Target, a bacterial RCK C-terminal domain-containing protein (possibly one domain of it): MKLLDKIRTVDFIDGYAMAEIPVPPSFVGKSIKEIQMRSRYGVNILMIKRMTDDEKFQQIVPSANEILRPTDKLILLGKNKEIQIFKHIG

Starting binder, a 123-residue nanobody: QVQLQESGGGLVQPGGSLRLSCAASGDISIFKYVGWYRQAPGHQRELVAVKYKDAPDTYTESVKGRFTISRDNARKMVYLQMNSLKPEDTAVYYCNAYREYGSSVYGKSRQYWGQGTQVTVSS

Predicted structure:
């Protein structure tokens, strides 16, 4: 079991896990569709946690057109090795 | 506690330029990033530009090549140079800043907003 950020990594079958990561700066201002997380990185975005004006977080199940903000946290599902790439961003 | 105050908004013709300023009441070198958002009537606040401390600037697609974010730590200022303005850029523009205290896993974070400045681009 691997702990990442605020979400415990949960291993599934064949080394799949869930993790929470901060949005990399290179993704900010782009849509979910534009960054192509699955095809380019082998991971899926399940949810976004977005900071509200009062410094709390709201959960968003994003559409393909959702534009990523610098405060966003991505909830990812994918193989451990693909997720590990994002552990060193930032 | 840092306070942010925008200025430089106004009425401008399509194709014109404006420079927005954001004055901070304290040291801005502590921010992980500073940025600008905008909100048109009936729309959600949307990201315009972000200037990171340790990463390249980012822009929403609709303003790339036309807007430039910058900062002056010594003067405690954040700027948005807006060129080739279009009617769709009409909005209230908000200065934004973000900092972390310690690591993002175990530390606290704060977000700061200005009061906004109106930009109107019309014929």
């Amino acid at each position: 079991m691997k702990l990442l950020d605020k979400i415990r990594t949960v291993d599934f079958i064949d080394g799949y896990a869930m993790a929470e990561i901060p949005v990399p700066p290179s993704f900010v201002g782009k849509s979910i569709k534009e960054i192509q997380m699955r095809s380019r990185y082998g991971v899926n975005i399940l949810m976004i946690k977005r900071m509200t004006d009062d410094e709390k977080f709201q959960q968003i199940v994003p559409s393909a057109n959702e534009i990523l903000r610098p405060t966003d946290k991505l909830i990812l599902l994918g193989k451990n090795k693909e997720i590990q790439i994002f552990k060193h961003i930032g | 506690q840092v306070q942010l105050q925008e200025s430089g908004g106004g009425l401008v013709q399509p194709g014109g330029s404006l420079r927005l300023s954001c004055a901070a009441s304290g040291d801005i070198s502590i921010f992980k990033y500073v940025g600008w958002y905008r909100q048109a009537p009936g729309h959600q606040r949307e990201l315009v530009a972000v200037k990171y401390k340790d990463a390249p600037d980012t822009y929403t697609e609709s303003v790339k090549g036309r807007f430039t974010i910058s900062r002056d730590n010594a003067r405690k200022m954040v700027y948005l140079q807006m060129n080739s303005l279009k009617p769709e850029d009409t909005a209230v523009y908000y200065c934004n800043a973000y900092r972390e205290y310690g690591s993002s896993v175990y530390g606290k974070s704060r977000q700061y907003w200005g009061q906004g400045t109106q930009v109107t681009v019309s014929s």

The nanobody initially covers target Pro25, Val28, Arg69 and Pro70, along with the stretch from target Met51 to Glu55. Numbering is sequential along each chain, not an antibody scheme, and residues belong to the binder unless marked as the target's. Every structure, gain, loss and tie here is a computed estimate, not a measurement.

## Variant 1

Q: Tyr52 rests on target Pro25 and Tyr98 on target Met51, while Tyr59 and Ser109 only graze the surface. Is the Y52E, Y59H, Y98H, S109T variant an improvement over the start?

A: No, it is predicted to be on par, so the start stays. Glu52 still meets target Pro25, His98 shifts to target Pro70 and Thr71, and Thr109 takes over target Met51. Other contacts come and go, and the changes may cancel.

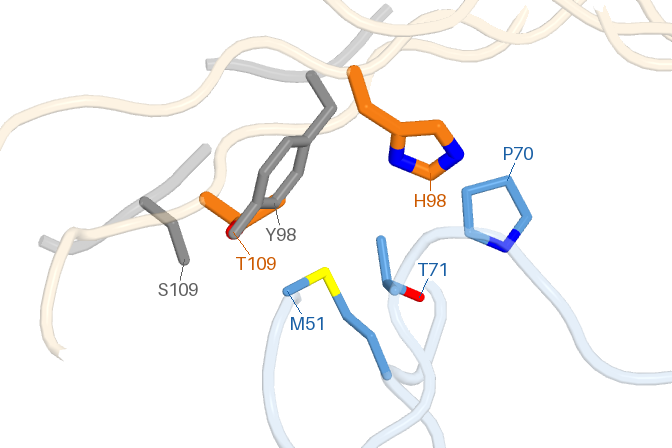
Y98H and S109T near target Met51, Pro70 and Thr71, with old side chains gray, new ones orange and target residues blue. These views use one predicted model apiece and draw its polar contacts as dashes; the discussion ignores those that don't recur across predictions.

## Variant 2

Q: Tyr33 lies against target Pro70 and Thr58 against target Val28, with Tyr59 and Ser109 at the fringe. In which direction do Y33D, T58Y, Y59T and S109A push binding?

A: Downward, by prediction, and no reliable pose emerges. One possible cause is that a small, charged aspartate cannot cover proline's nonpolar ring as tyrosine does.

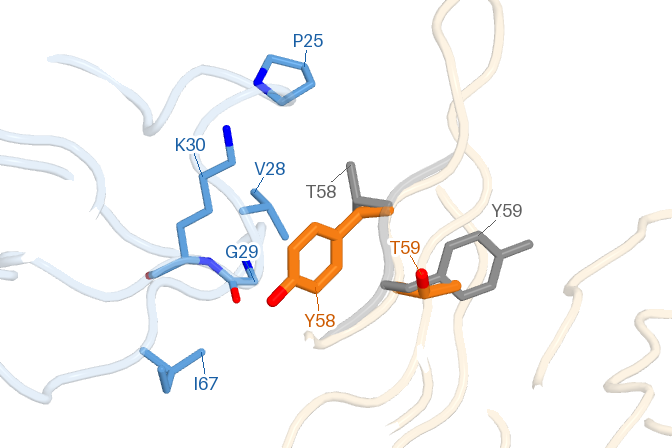
T58Y and Y59T laid onto the earlier pose, near target Pro25, Val28 and Gly29.

## Variant 3

Q: Tyr33 covers target Pro70, while Gln111 touches target Met51 and hydrogen-bonds to target Thr52 and Glu55. Do Y33M and Q111W compromise binding?

A: Yes, predicted binding falls sharply. There is no trustworthy pose to inspect, but the lost ring at 33 or crowding at 111 could be responsible.

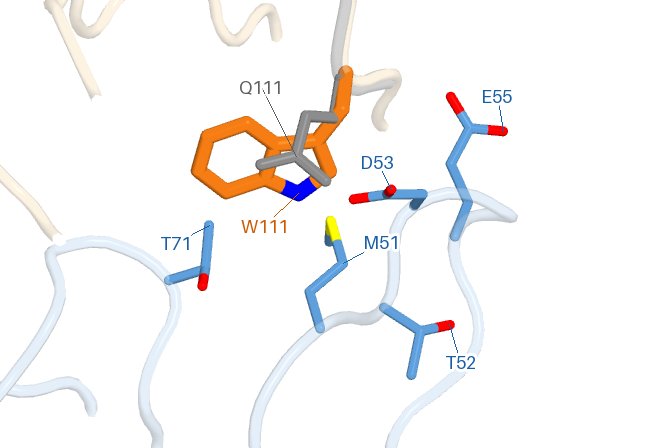
Q111W laid onto the earlier pose, near target Met51, Thr52, Asp53 and Glu55.

## Variant 4

Q: Tyr33, Thr58 and Gln111 meet target Pro70, Val28 and Met51 respectively, and Lys53 has no steady partner. Would Y33F, K53R, T58V and Q111R make the binder better?

A: Probably not; predicted binding looks unchanged, and the start stays. Phe33 covers target Pro70 and Thr71, suggesting that the hydroxyl is dispensable. Arg111 forms a salt bridge with target Asp53, and Glu100 with target Lys73. Such bridges often add little, because their charges already interact well with water.

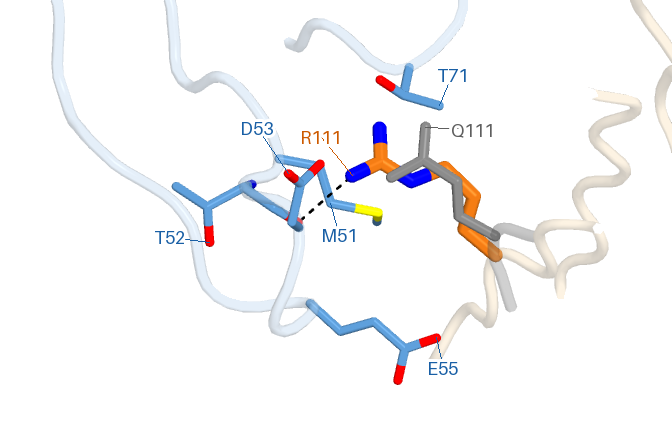
Q111R beside target Met51, Thr52, Asp53 and Glu55.

## Variant 5

Q: In the CDR3 loop, Tyr106 has no lasting contact, while Gln111 touches target Met51 and hydrogen-bonds to target Thr52 and Glu55. Is the Y106W, Q111I variant an improvement?

A: Yes, a predicted improvement, and both edits carry forward. Trp106 settles against target Asp5 through Arg8, Glu20 through Pro22, and Lys73. Ile111 keeps target Met51 but loses the hydrogen bonds. Tryptophan's broad ring suits proline and the carbon stems of charged side chains, a plausible source of the gain, though neither edit is tested alone.

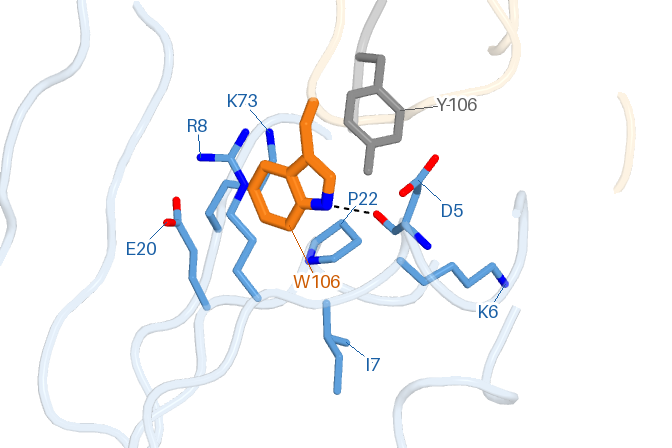
Y106W near target Lys6, Arg8, Glu20 and Pro22, with the old binder laid onto the new pose.

## Variant 6

Q: Ser104 brushes target Asp5, and Trp106 occupies the patch around target Arg8 and Pro22. In which direction do S104H and W106Q push binding?

A: Downward in the model, with the pose left uncertain. Glutamine probably cannot replace tryptophan's flat surface, although His104 may contribute too.

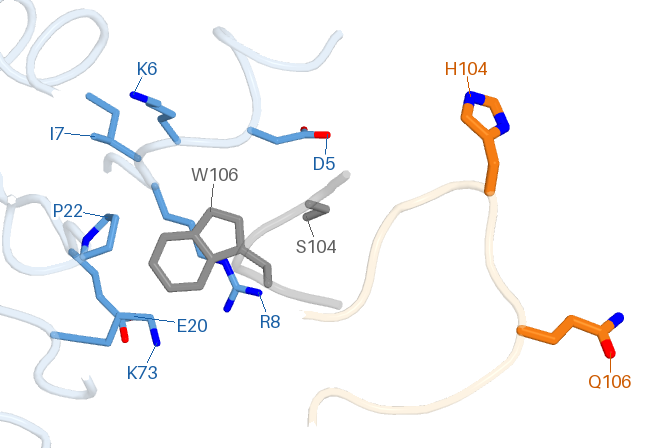
W106Q and S104H laid onto the earlier pose, near target Asp5, Arg8, Glu20 and Pro22.

## Variant 7

Q: Tyr52 leans on target Pro25, and Tyr59 skims target Gly29. Do Y52F and Y59K compromise binding?

A: No, the variant is computed to match the best design so far, which stays. Phe52 reaches target Pro25, Val28 and Pro70, while Lys59 remains peripheral. Ala55 loses target Pro25, perhaps offsetting the wider packing.

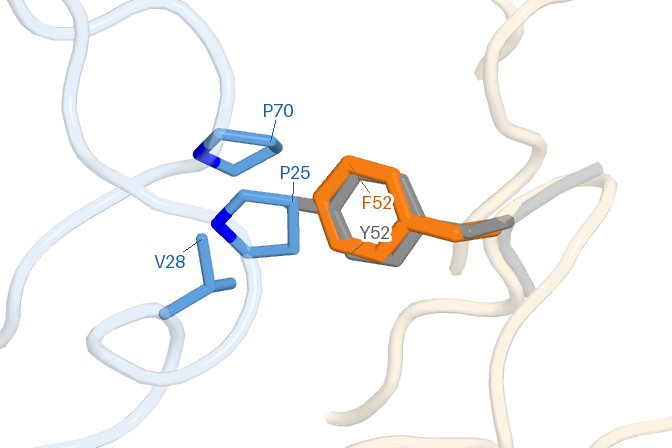
Y52F beside target Pro25, Val28 and Pro70.

## Variant 8

Q: Tyr98 now contacts target Met51 and Thr71, and Trp106 sits by target Glu20 and Pro22. Would Y98R and W106D make the binder better?

A: Probably not; predicted binding looks far worse, with no dependable pose. Trading both rings for charges likely sacrifices packing, and Asp106 might also repel target Glu20.

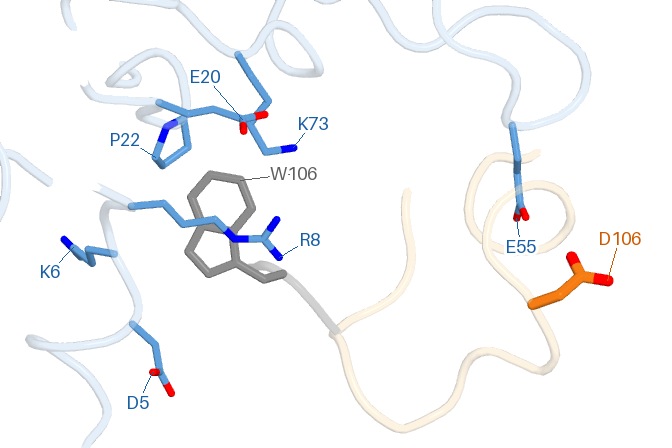
W106D laid onto the earlier pose, near target Lys6, Arg8, Glu20 and Pro22.

## Variant 9

Q: Trp106 spans the patch around target Pro22, and Ile111 touches target Met51. Is the W106E, I111V variant an improvement over the best design so far?

A: No, it is a predicted step backward. Glu106 finds no steady partner, and Val111 leaves target Met51 for target Glu55. Although the patch includes target Lys6, Arg8 and Lys73, a negative charge seems a poor substitute for a large ring.

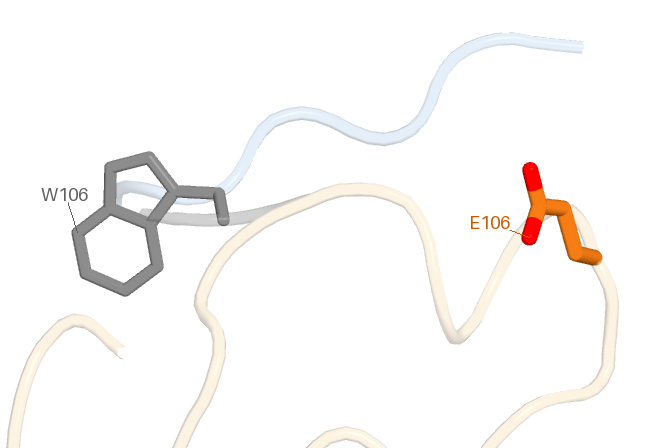
W106E, with the old binder laid onto the new pose and no target residue near enough to draw.

## Variant 10

Q: Ala55 contacts target Pro25, and Ile111 contacts target Met51. In which direction do A55V and I111T push binding?

A: The prediction moves downward. Both contacts persist, and Thr111 even adds hydrogen bonds to target Glu55, so the contacts do not explain the loss.

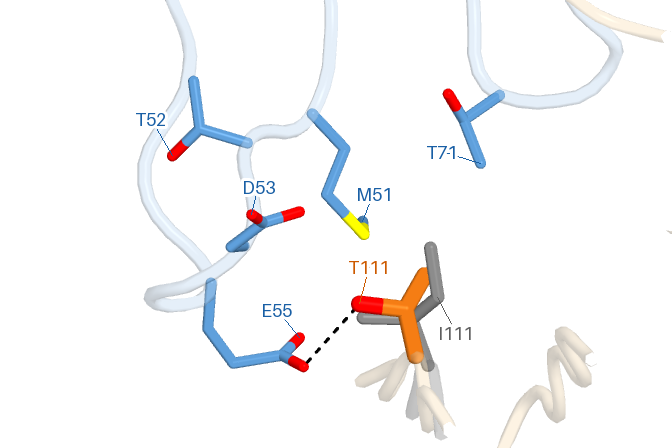
I111T beside target Met51, Thr52, Asp53 and Glu55.

## Variant 11

Q: Thr58 now only grazes target Pro25 and Val28, while Val105 rests on target Pro22. Do T58P and V105P compromise binding?

A: No, modelled binding improves, and both edits are kept. Pro58 sits against target Val28. Pro105 retains target Pro22 and gains a hydrogen bond from its backbone to target Lys73. Proline restricts backbone motion, so it may hold a loop in a shape that fits.

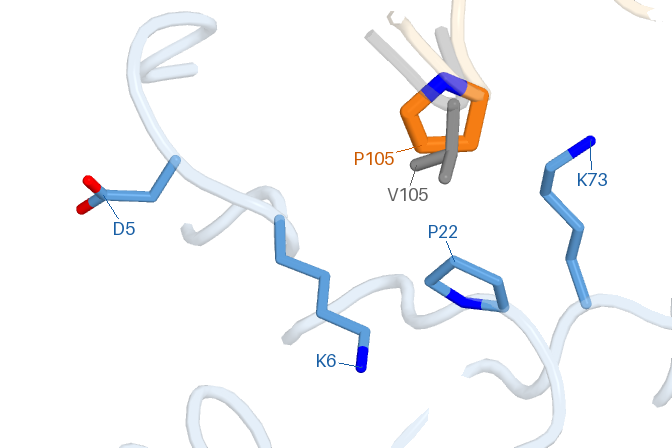
V105P beside target Asp5, Lys6, Pro22 and Lys73.

## Variant 12

Q: Tyr33 covers target Pro70 and hydrogen-bonds to the backbone of target Thr71. Lys108 brushes target Glu55, while Ile28 and Ser104 lack steady contacts. Would I28L, Y33F, S104N and K108P make the binder better?

A: Probably, yes; predicted binding rises, and all four carry forward. Only Phe33 makes steady contact, with target Pro70 and Thr71. Elsewhere, Ile111 engages target Glu55, and Trp106 gains a hydrogen bond to target Glu20 while losing target Ile21 and Lys73. CDR3 may have settled differently, but no single edit can take the credit.

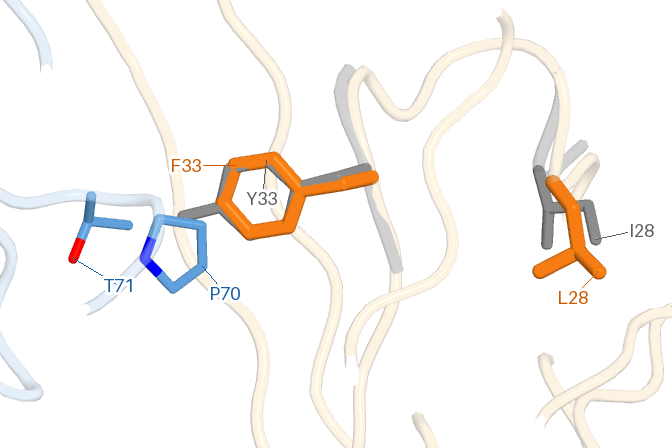
Y33F and I28L, shown with target Pro70 and Thr71.

## Variant 13

Q: Pro58 touches target Val28, Ile111 touches target Met51 and Glu55, and Glu100 and Ser103 have no stable partners. Is the P58T, E100Q, S103P, I111Q variant an improvement?

A: No, it is computed to be on par and is not adopted. Thr58 and Gln111 keep those contacts, Gln111 regains its hydrogen bond to the backbone of target Thr52, and Pro103 skims target Leu3. Two earlier edits are undone at no net cost, hinting that their companions, Pro105 and Trp106, matter more.

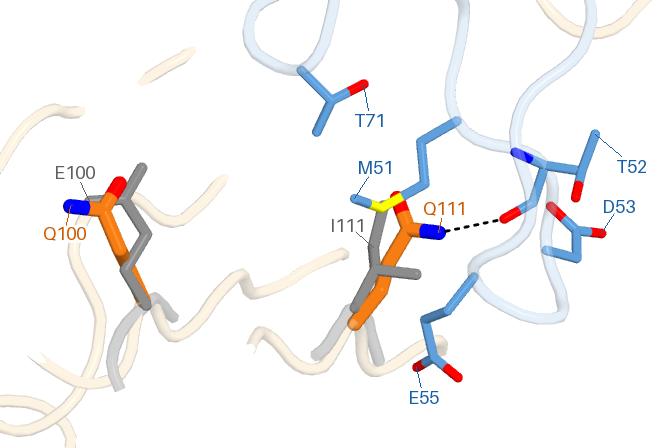
I111Q and E100Q, shown with target Met51, Thr52, Asp53 and Glu55.

## Variant 14

Q: Tyr52 rests on target Pro25, and Arg110 forms a salt bridge with target Glu55. In which direction do Y52F and R110K push binding?

A: Nowhere; the prediction stays put, and neither edit is kept. Lys110 preserves the bridge, and Phe52 again adds target Val28 and Pro70. Both swaps appear to conserve the relevant chemistry.

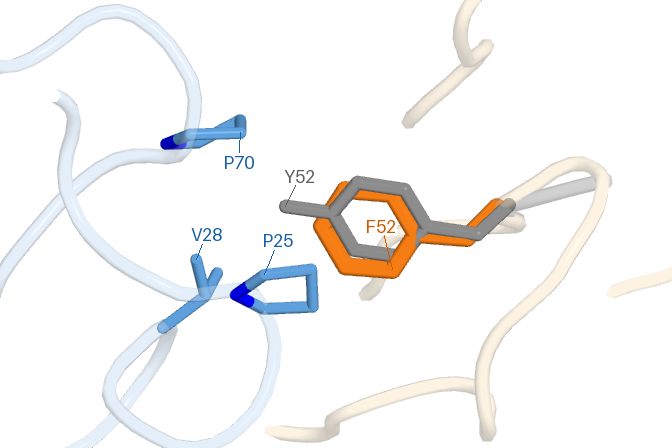
Y52F among target Pro25, Val28 and Pro70.

## Variant 15

Q: Phe33, Tyr52, Tyr98 and Trp106 lie against target Pro70, Pro25, Met51 and Pro22 respectively. Do F33S, Y52D, Y98F and W106Q compromise binding?

A: Yes, severely in the prediction, and no credible pose is found. Three rings that cover prolines become polar side chains. Since variant 1 tolerates an acid at 52, the losses at 33 and 106 are the likelier causes.

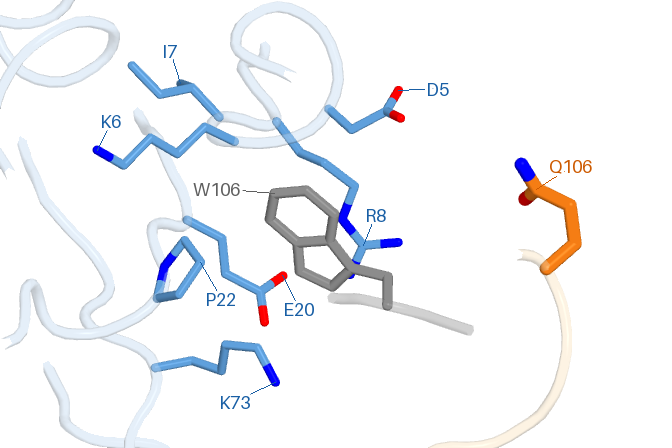
W106Q laid onto the earlier pose, near target Lys6, Arg8, Glu20 and Pro22.

## Variant 16

Q: Ile111 lies against target Met51 and Glu55, while Phe31, Glu100 and Ser103 make no lasting contact. Would F31L, E100Q, S103G and I111F make the binder better?

A: Probably not; computed binding looks far worse, and the pose is unresolved. As in variant 3, a ring at 111 may be too bulky, though Leu31 or a flexible Gly103 could also unsettle the loops.

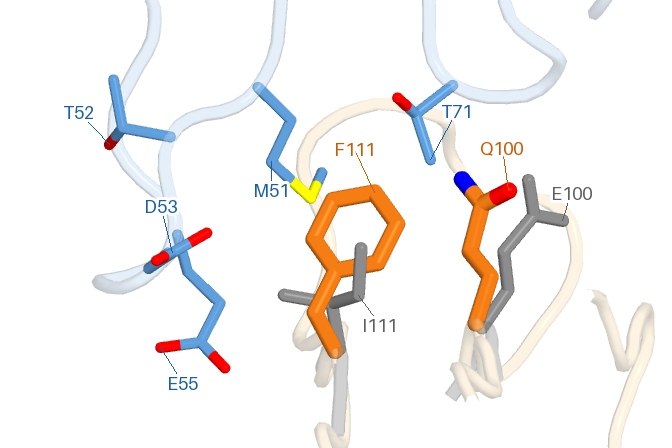
I111F and E100Q laid onto the earlier pose, with target Met51, Thr52, Asp53 and Glu55.

## The resulting design

The best design overall is variant 12: QVQLQESGGGLVQPGGSLRLSCAASGDLSIFKFVGWYRQAPGHQRELVAVKYKDAPDPYTESVKGRFTISRDNARKMVYLQMNSLKPEDTAVYYCNAYREYGSNPWGPSRIYWGQGTQVTVSS

It carries I28L, Y33F, T58P, S104N, V105P, Y106W, K108P and Q111I. It is predicted to bind far better than the start, with moderate confidence in the modelled interface.

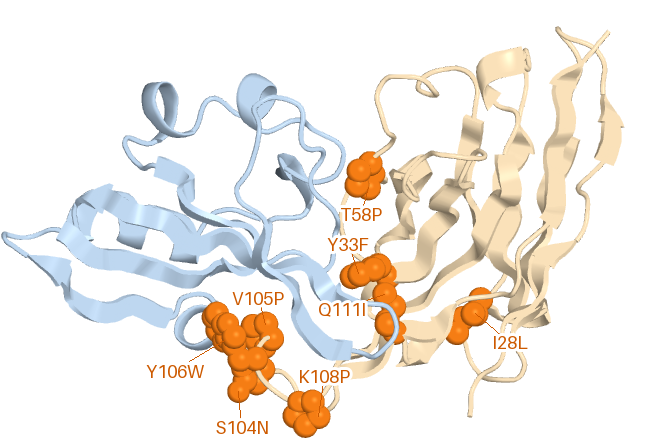
The final complex, with the target pale blue, the binder pale orange and side chains that differ from the start as orange spheres.

## What this target wants

Because the edits always come in groups, each position's role is an inference. The predictions favor aromatic rings against the target's prolines: tryptophan at 106 for the patch around target Arg8, Glu20 and Pro22, and phenylalanine or tyrosine at 33 for target Pro70. They also favor proline at 105, beside target Pro22 and Lys73.

At 111, against target Met51, isoleucine or glutamine serves, and arginine appears tolerated. Position 52 is more permissive, and 58 accepts threonine, valine or proline against target Val28. Supporting contacts come from Tyr98 on target Met51, framework residues around target Arg69 and Pro70, and the positive charges at 45 and 110, which pair with target Asp53 and Glu55.

The predictions argue against losing the ring at 33 or placing glutamine or an acid at 106. At 111, variants with aromatic rings or the shorter valine or threonine all fare worse. Extra hydrogen bonds and salt bridges do not reliably raise predicted binding, so avoid giving up well-fitted packing to get them.